Engineer: The target is proteasome assembly chaperone 4 from Malassezia, and the binder is a 63-residue minibinder.

Target sequence: MHSRAFVVRVPHAACPVMGVQVVVMQDTLLVWCGAVPSDIEDEAHDGAYAGALSRDWSVAMHVPSSTTMTTSLYRAAYHDDVSRRMSERLATKLGLRQLYLSLDLPDVLVPRGAAALAPEDARALQALERGLREGLQRASEASS

Starting design: SKSARELVKEVYEAVKNGEMSAEDGIEESLKILIQKSKEGEDEEEFREGLYYFAAIIIYANNQ

Folding the sequences together gives this model.
């Protein structure tokens, strides 16, 4: 078991730098993600709390069958499934048995009900997920 | 010193007993888990603490 911290820089004018902290366990990740100061150095993000720690939580579980099942543990500030759907995709792509994800999204990236995000905001959310996936992959491999 | 399981279980019980709000319980449990992850906690004891953390969130959502 070990901890890692990294940042994701999303190419969107209204999106802050996103700090990510992860506890790496066998086949399980505990992850929390939130805004950090825009002038933070990547190496200086040392595990301080990023964003609101209690606002949104989800758990994705990968069943050994051909399907992935997700159970959402909510305390959610948002009225949609963004973190639940993201944790499903991340757990599947990373081959995790479980992923615990807190995702404190900046308001610009929060979908509102059934309304689609504007294209630039949707691309930013996708970039955040991609950066998160790549960073979590590196964190999981770094202990080997 | 107490394990992550023991400490987060105490937070869970305090929340259920009305001695602590669910929001404060989530915050305190996360702080415990973060600190224990830096201390080289036994992974199974940490995972058990994580299960109690999940139980606090479920309780908070059900009121």
């Amino acid at each position: 078991m070990h901890s890692r911290a990294f940042v994701v820089r999303v190419p969107h004018a209204a999106c802050p730098v996103m700090g990510v902290q992860v506890v790496v366990m066998q086949d399980t990740l505990l992850v929390w993600c939130g805004a950090v100061p825009s002038d933070i150095e990547d190496e200086a993000h040392d595990g301080a709390y990023a964003g609101a720690l209690s606002r949104d939580w989800s758990v994705a579980m990968h069943v050994p069958s051909s399907t992935t099942m997700t159970t959402s543990l909510y305390r959610a500030a948002y009225h949609d499934d963004v973190s639940r759907r993201m944790s499903e995709r991340l757990a599947t792509k990373l081959g995790l048995r479980q992923l615990y994800l807190s995702l404190d999204l900046p308001d610009v990236l929060v979908p509102r009900g059934a309304a689609a995000l504007a294209p630039e905001d949707a691309r930013a959310l996708q970039a955040l997920e991609r950066g998160l996936r790549e960073g979590l992959q590196r964190a999981s491999e770094a202990s080997s | 010193s107490k394990s992550a399981r023991e400490l987060v279980k105490e937070v869970y019980e305090a929340v259920k007993n009305g001695e602590m709000s669910a929001e404060d319980g989530i915050e305190e449990s996360l702080k415990i888990l973060i600190q224990k992850s830096k201390e080289g906690e036994d992974e199974e004891e940490f995972r058990e603490g994580l299960y109690y953390f999940a139980a606090i969130i479920i309780y908070a959502n059900n009121q």

How does it sit?

Analyst: Its second and third helices lie across target strands and nearby loops, covering a largely hydrophobic surface that includes the target's Val23, Met25, Leu30, Trp32, Trp57, Leu73 and Tyr74. All structures and binding outcomes here are computer predictions, not measurements. Each edit is made on the reference, the best design so far, and compared with it.

Engineer: Take binder phenylalanine 46 to methionine. The ring, on helix 3, rests against the target's Met1, Val23 and Met25.

Analyst: Predicted affinity falls sharply. Methionine keeps only the contact with target Met1. It is hydrophobic too, but a thin, flexible chain probably cannot cover the patch as a broad ring does.

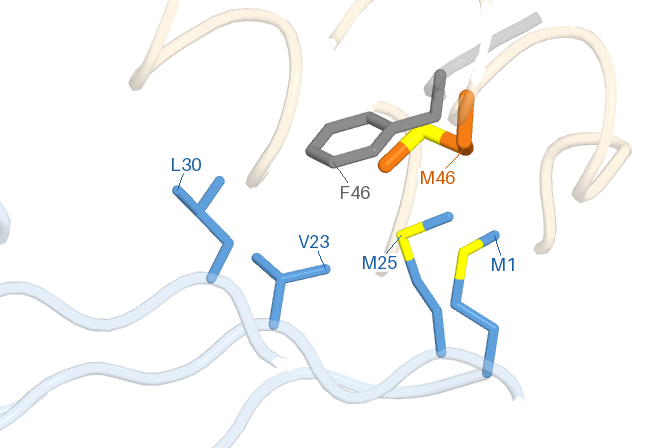
Binder phenylalanine 46 to methionine near target Met1, Val23, Met25 and Leu30, with the old side chain gray, the new one orange and target residues blue. Only one of the repeated predictions is pictured each time, with dashes for its possible hydrogen bonds; the description keeps to bonds found in a majority of the models.

Engineer: On the same helix, Glu43 touches the target's Met1 and Met25 and hydrogen-bonds to the backbone of its Gln26. What about glutamate 43 to lysine?

Analyst: There is a large fall in predicted affinity. The complex has no reliable placement, so the new contacts are unknown. Lysine reverses the charge and cannot accept a hydrogen bond, either of which could matter.

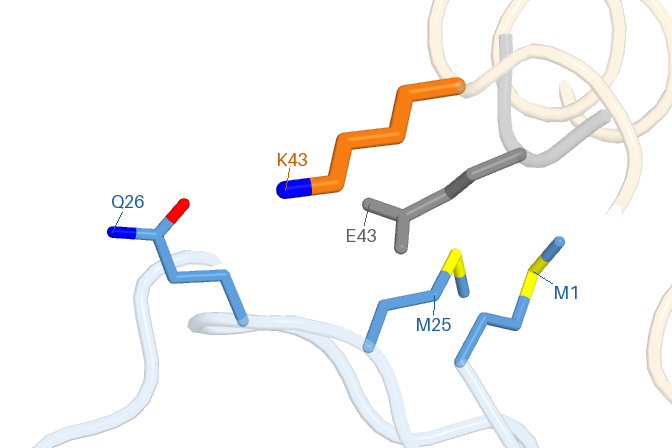
Binder glutamate 43 to lysine, with target Met1, Met25 and Gln26.

Engineer: And glutamate 43 to isoleucine, putting a hydrophobic residue by those two target methionines?

Analyst: Predicted affinity again falls steeply, and the binding geometry is again uncertain. Both replacements remove the carboxylate, which suggests that its bond to the target backbone helps anchor this end of the helix. The starting design remains the reference.

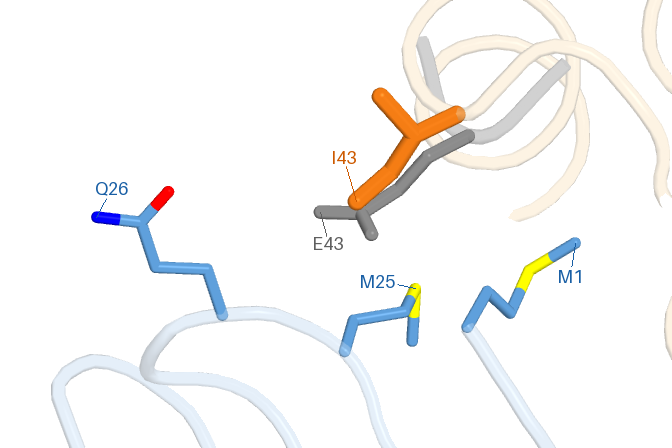
Binder glutamate 43 to isoleucine, with target Met1, Met25 and Gln26.

Engineer: The binder's Leu30, on helix 2, meets the target's Leu53 and Trp57. What does leucine 30 to tryptophan do?

Analyst: Predicted affinity rises greatly, and this design becomes the reference. Tryptophan keeps both partners and adds the target's Gln21, Leu30 and Trp32, while binder Ile34 loses touch with that Trp32. The wide indole ring seems to fill space that leucine leaves open.

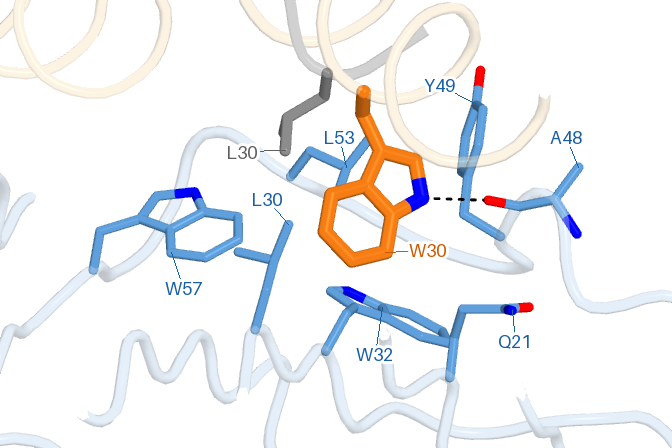
Binder leucine 30 to tryptophan among target Gln21, Leu30, Trp32, Leu53 and Trp57.

Engineer: One turn along, binder Ile34 now leans on the target's Gln21. How does isoleucine 34 to threonine fare?

Analyst: Predicted affinity is about the same, so isoleucine stays. Threonine only grazes target Gln21, while binder Glu41 and Arg47 pick up contacts with target Met1 and Met25, respectively. The packing at position 34 appears to contribute little.

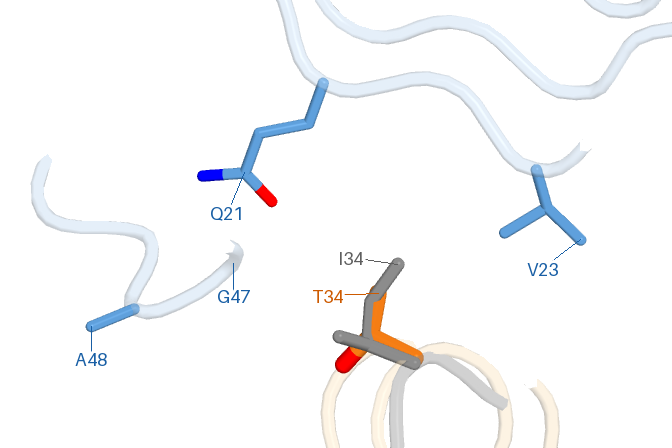
Binder isoleucine 34 to threonine beside target Gln21 and Val23.

Engineer: Binder Ser37, also on helix 2, hydrogen-bonds to the target's Ser3 and touches its Val23. What happens with serine 37 to phenylalanine?

Analyst: Predicted affinity falls a long way. The ring contacts the target's Met1, His2, Ser3 and Val23, but distant contacts shift too: binder Ile26 trades target Leu53 for Tyr74, and binder Asn61 loses Tyr74. A bulky group here may nudge the whole binder out of its fit, despite touching more of the target locally.

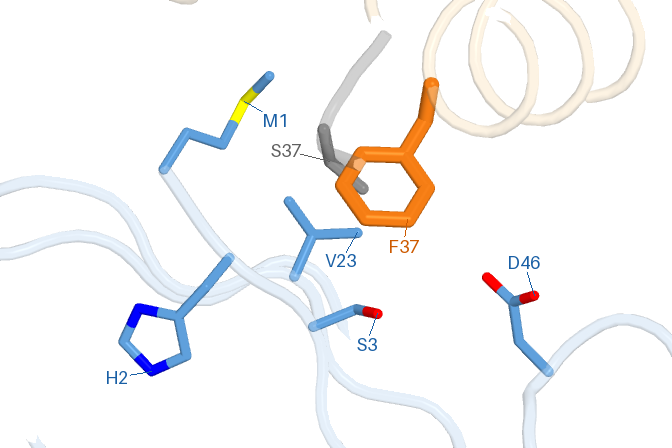
Binder serine 37 to phenylalanine, with target Met1, His2, Ser3 and Val23.

Engineer: Back to the binder's ring against target Met1, Val23 and Met25: phenylalanine 46 to aspartate?

Analyst: Predicted affinity plainly falls. Aspartate reaches only target Met1, and binder Ser37 and Glu43 lose their packing on target Val23 and Met25, respectively. As with methionine, lost coverage of the hydrophobic patch is the likely cause. The contacts don't explain why the charged replacement costs less.

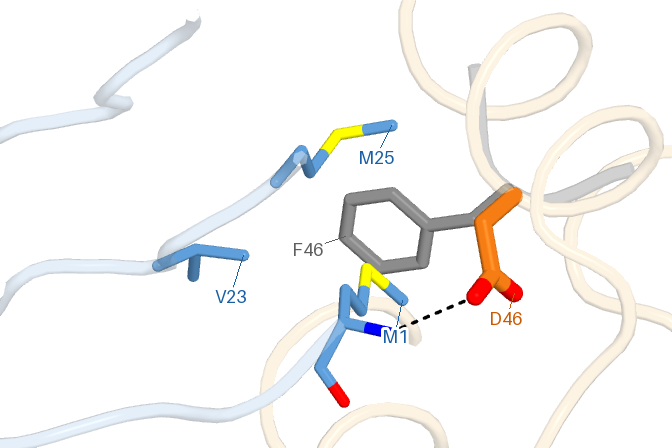
Binder phenylalanine 46 to aspartate, with target Met1, Val23 and Met25.

Engineer: Farther along helix 3, binder Ile57 nestles against the target's Trp57, Leu73 and Tyr74. What about isoleucine 57 to leucine?

Analyst: Predicted affinity clearly rises, making this the new reference. Leucine has the same three partners. Elsewhere, binder Arg47 gains target Met25, and binder Ser37 loses its bond to target Ser3. The contacts offer no clear reason, though leucine branches farther from the backbone and generally suits helices better, so it may fit more comfortably.

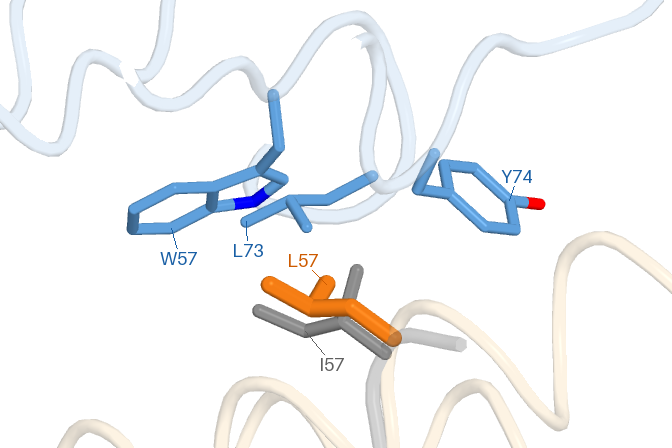
Binder isoleucine 57 to leucine against target Trp57, Leu73 and Tyr74.

Engineer: Binder Leu33, on helix 2, only brushes the target's Leu30. How does leucine 33 to tyrosine come out?

Analyst: The fall in predicted affinity is large. Tyrosine makes fuller contact with target Leu30, and binder Trp30 and Ser37 gain hydrogen bonds, while binder Arg47 loses target Met25. That doesn't account for the result, although the larger polar ring might crowd the interface or the binder's own core.

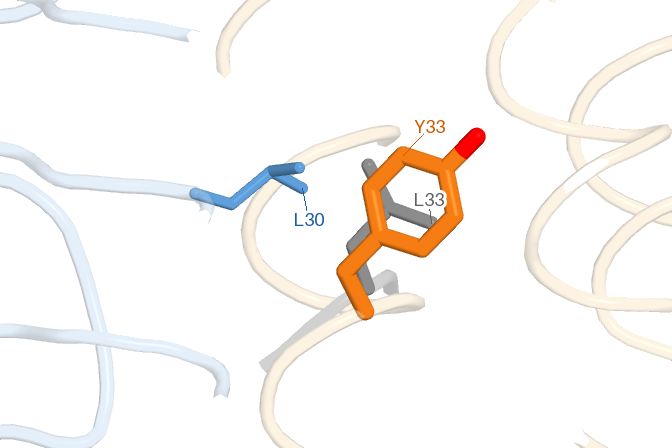
Binder leucine 33 to tyrosine beside target Leu30.

Engineer: Binder Trp30 spans the target's Gln21, Leu30, Trp32, Leu53 and Trp57. What about tryptophan 30 to isoleucine?

Analyst: Predicted affinity falls heavily. Isoleucine retains all but target Gln21, and binder Ile26 and Glu27 both come away from target Leu53. A smaller side chain can touch nearly the same residues while presumably covering much less of each.

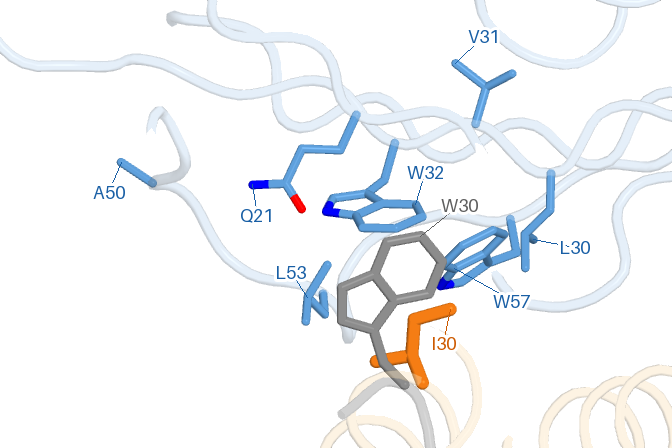
Binder tryptophan 30 to isoleucine among target Gln21, Leu30, Trp32, Leu53 and Trp57.

Engineer: Binder Glu41 lies in a loop and just skims the target's Met1. Does glutamate 41 to valine matter?

Analyst: Predicted affinity holds roughly steady, and the edit is not kept. Valine makes the same marginal contact, so this position is probably too peripheral for its chemistry to count much.

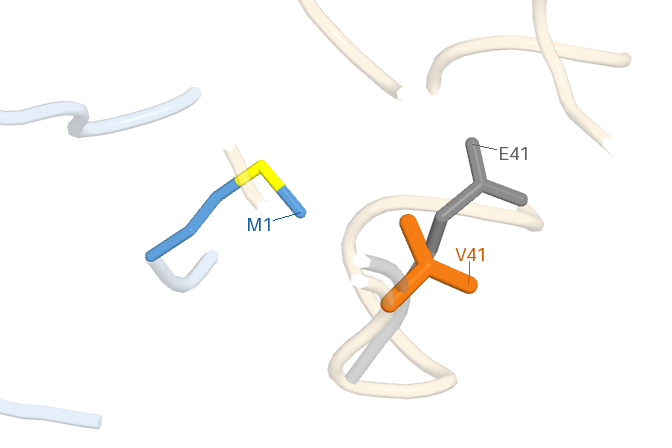
Binder glutamate 41 to valine near target Met1.

Engineer: Early in helix 2, binder Glu23 hardly reaches the target's Ser54. What about glutamate 23 to tyrosine?

Analyst: There is no real change in predicted affinity, so glutamate stays. Tyrosine settles against target Ser54, while binder Asn61 loses target Leu73. A ring likely gains little from a small polar residue at the rim.

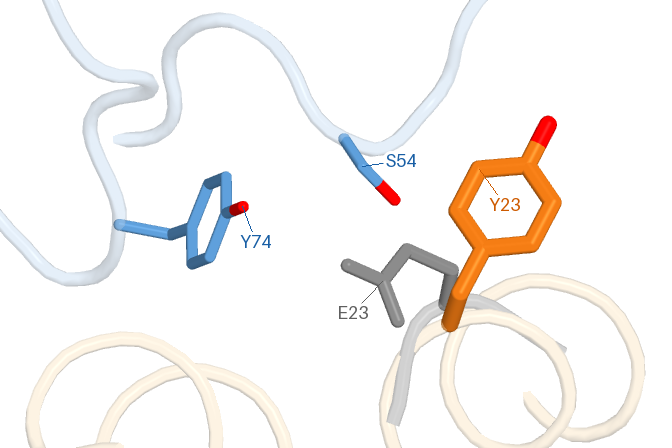
Binder glutamate 23 to tyrosine, with target Ser54 and Tyr74.

Engineer: Now leucine 57 to alanine, where the binder meets the target's Trp57, Leu73 and Tyr74?

Analyst: Predicted affinity falls markedly, a large loss. Alanine touches only target Leu73. Binder Asn61 also loses its contact with that leucine and its hydrogen bond to the backbone of target Arg75. A methyl group probably leaves a gap beside the two aromatic rings, loosening this end of the helix.

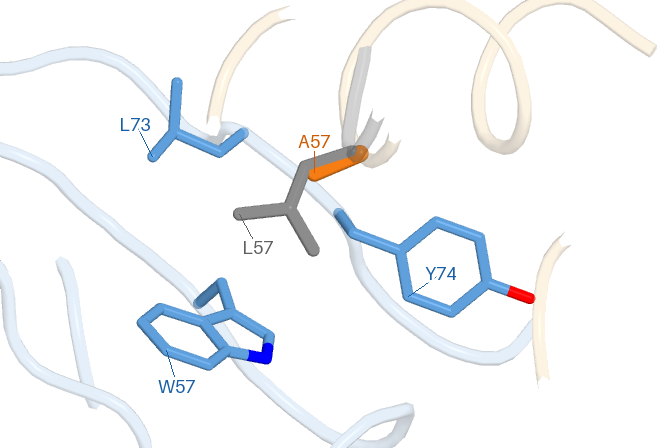
Binder leucine 57 to alanine, with target Trp57, Leu73 and Tyr74.

Engineer: And tryptophan 30 to leucine, restoring the binder's original residue in the site lined by target Gln21, Leu30, Trp32, Leu53 and Trp57?

Analyst: Predicted affinity clearly falls, though less than with isoleucine. Leucine keeps the target's Trp32, Leu53 and Trp57 but misses its Gln21 and Leu30. Binder Ile34 returns to target Trp32, evidently without making up the difference. Both aliphatic replacements point to a need for the large ring, so tryptophan stays.

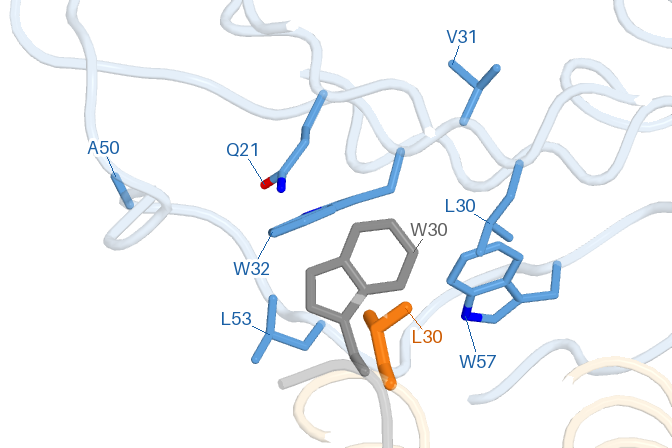
Binder tryptophan 30 to leucine among target Gln21, Leu30, Trp32, Leu53 and Trp57.

Engineer: In the current reference, binder Ser37 simply rests on the target's Val23. What does serine 37 to alanine do?

Analyst: Predicted affinity is essentially unchanged, and serine is retained. Alanine keeps the Val23 contact, while binder Leu50 loses target Met25 and binder Glu43 comes near the like-charged target Asp27. Set beside the phenylalanine result, this suggests that small size matters here and the hydroxyl does not.

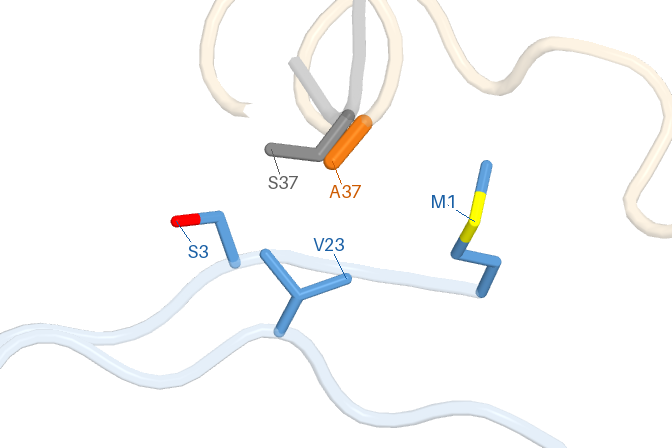
Binder serine 37 to alanine, with target Met1, Ser3 and Val23.

Engineer: What about glutamate 23 to aspartate, at the binder's faint contact with target Ser54?

Analyst: Predicted affinity stays about level, and the reference stands. Aspartate forms a hydrogen bond with target Ser54, but a bond at the rim probably just replaces one with water. Neither packing nor hydrogen bonding seems to pay at this position.

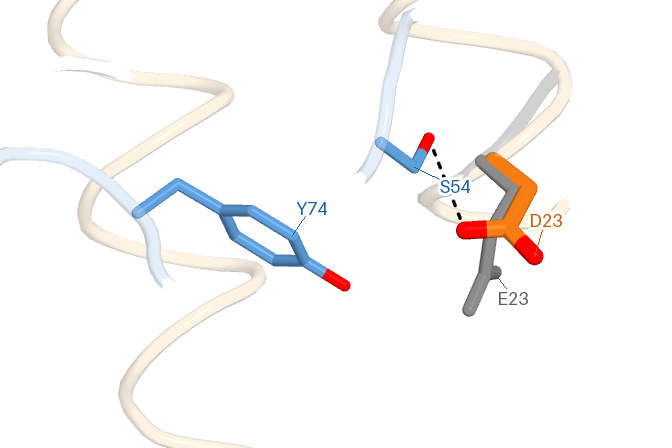
Binder glutamate 23 to aspartate, with target Ser54 and Tyr74.

Engineer: Binder Arg47, on helix 3, lies against the target's Met25 and hydrogen-bonds to its Thr28. How about arginine 47 to leucine?

Analyst: Predicted affinity barely moves, so arginine stays. Leucine keeps target Met25 but cannot bond to Thr28, and binder Leu50 loses its own Met25 contact. The charge and hydrogen bond look dispensable, at least with a hydrophobic chain in their place.

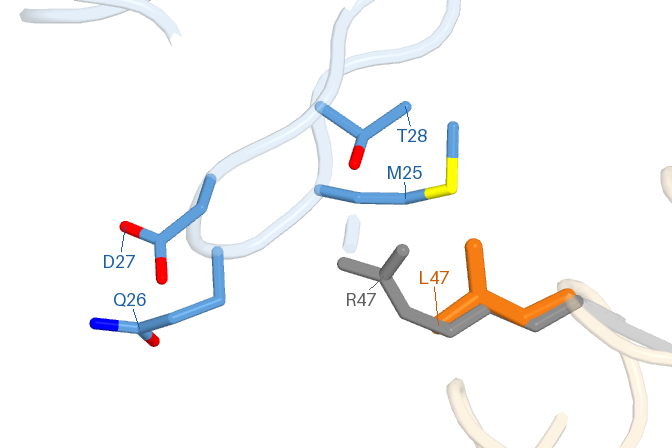
Binder arginine 47 to leucine, with target Met25, Gln26, Asp27 and Thr28.

Engineer: Which design is best overall?

Analyst: The one carrying leucine 30 to tryptophan and isoleucine 57 to leucine. Its predicted affinity is far above that of the start, and its interface is modelled with confidence.

Final design: SKSARELVKEVYEAVKNGEMSAEDGIEESWKILIQKSKEGEDEEEFREGLYYFAAILIYANNQ

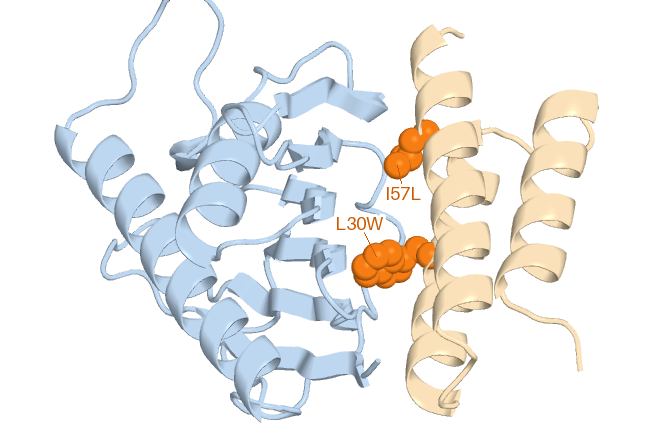
The final complex, with the target pale blue, the binder pale orange and the side chains that differ from the start as orange spheres.

Engineer: So what does this target want from a binder?

Analyst: The predictions favor three well-filled hydrophobic sites and a polar anchor. Binder position 30 does best with a large aromatic, tryptophan, spanning the target's Gln21, Leu30, Trp32, Leu53 and Trp57. Position 46 favors phenylalanine over target Met1, Val23 and Met25, and position 57 favors leucine against target Trp57, Leu73 and Tyr74. The anchor is binder Glu43, bonded to the backbone of target Gln26. Binder Leu50, Phe53 and Ile58 add hydrophobic contacts, but their importance is untested.

The predictions also favor a small residue at binder position 37 and leucine over tyrosine at 33, while positions 23, 34, 41 and 47 tolerate the replacements tried. They argue against shrinking the three hydrophobic side chains, removing the carboxylate at 43, or adding a bulky ring merely because it touches more of the target.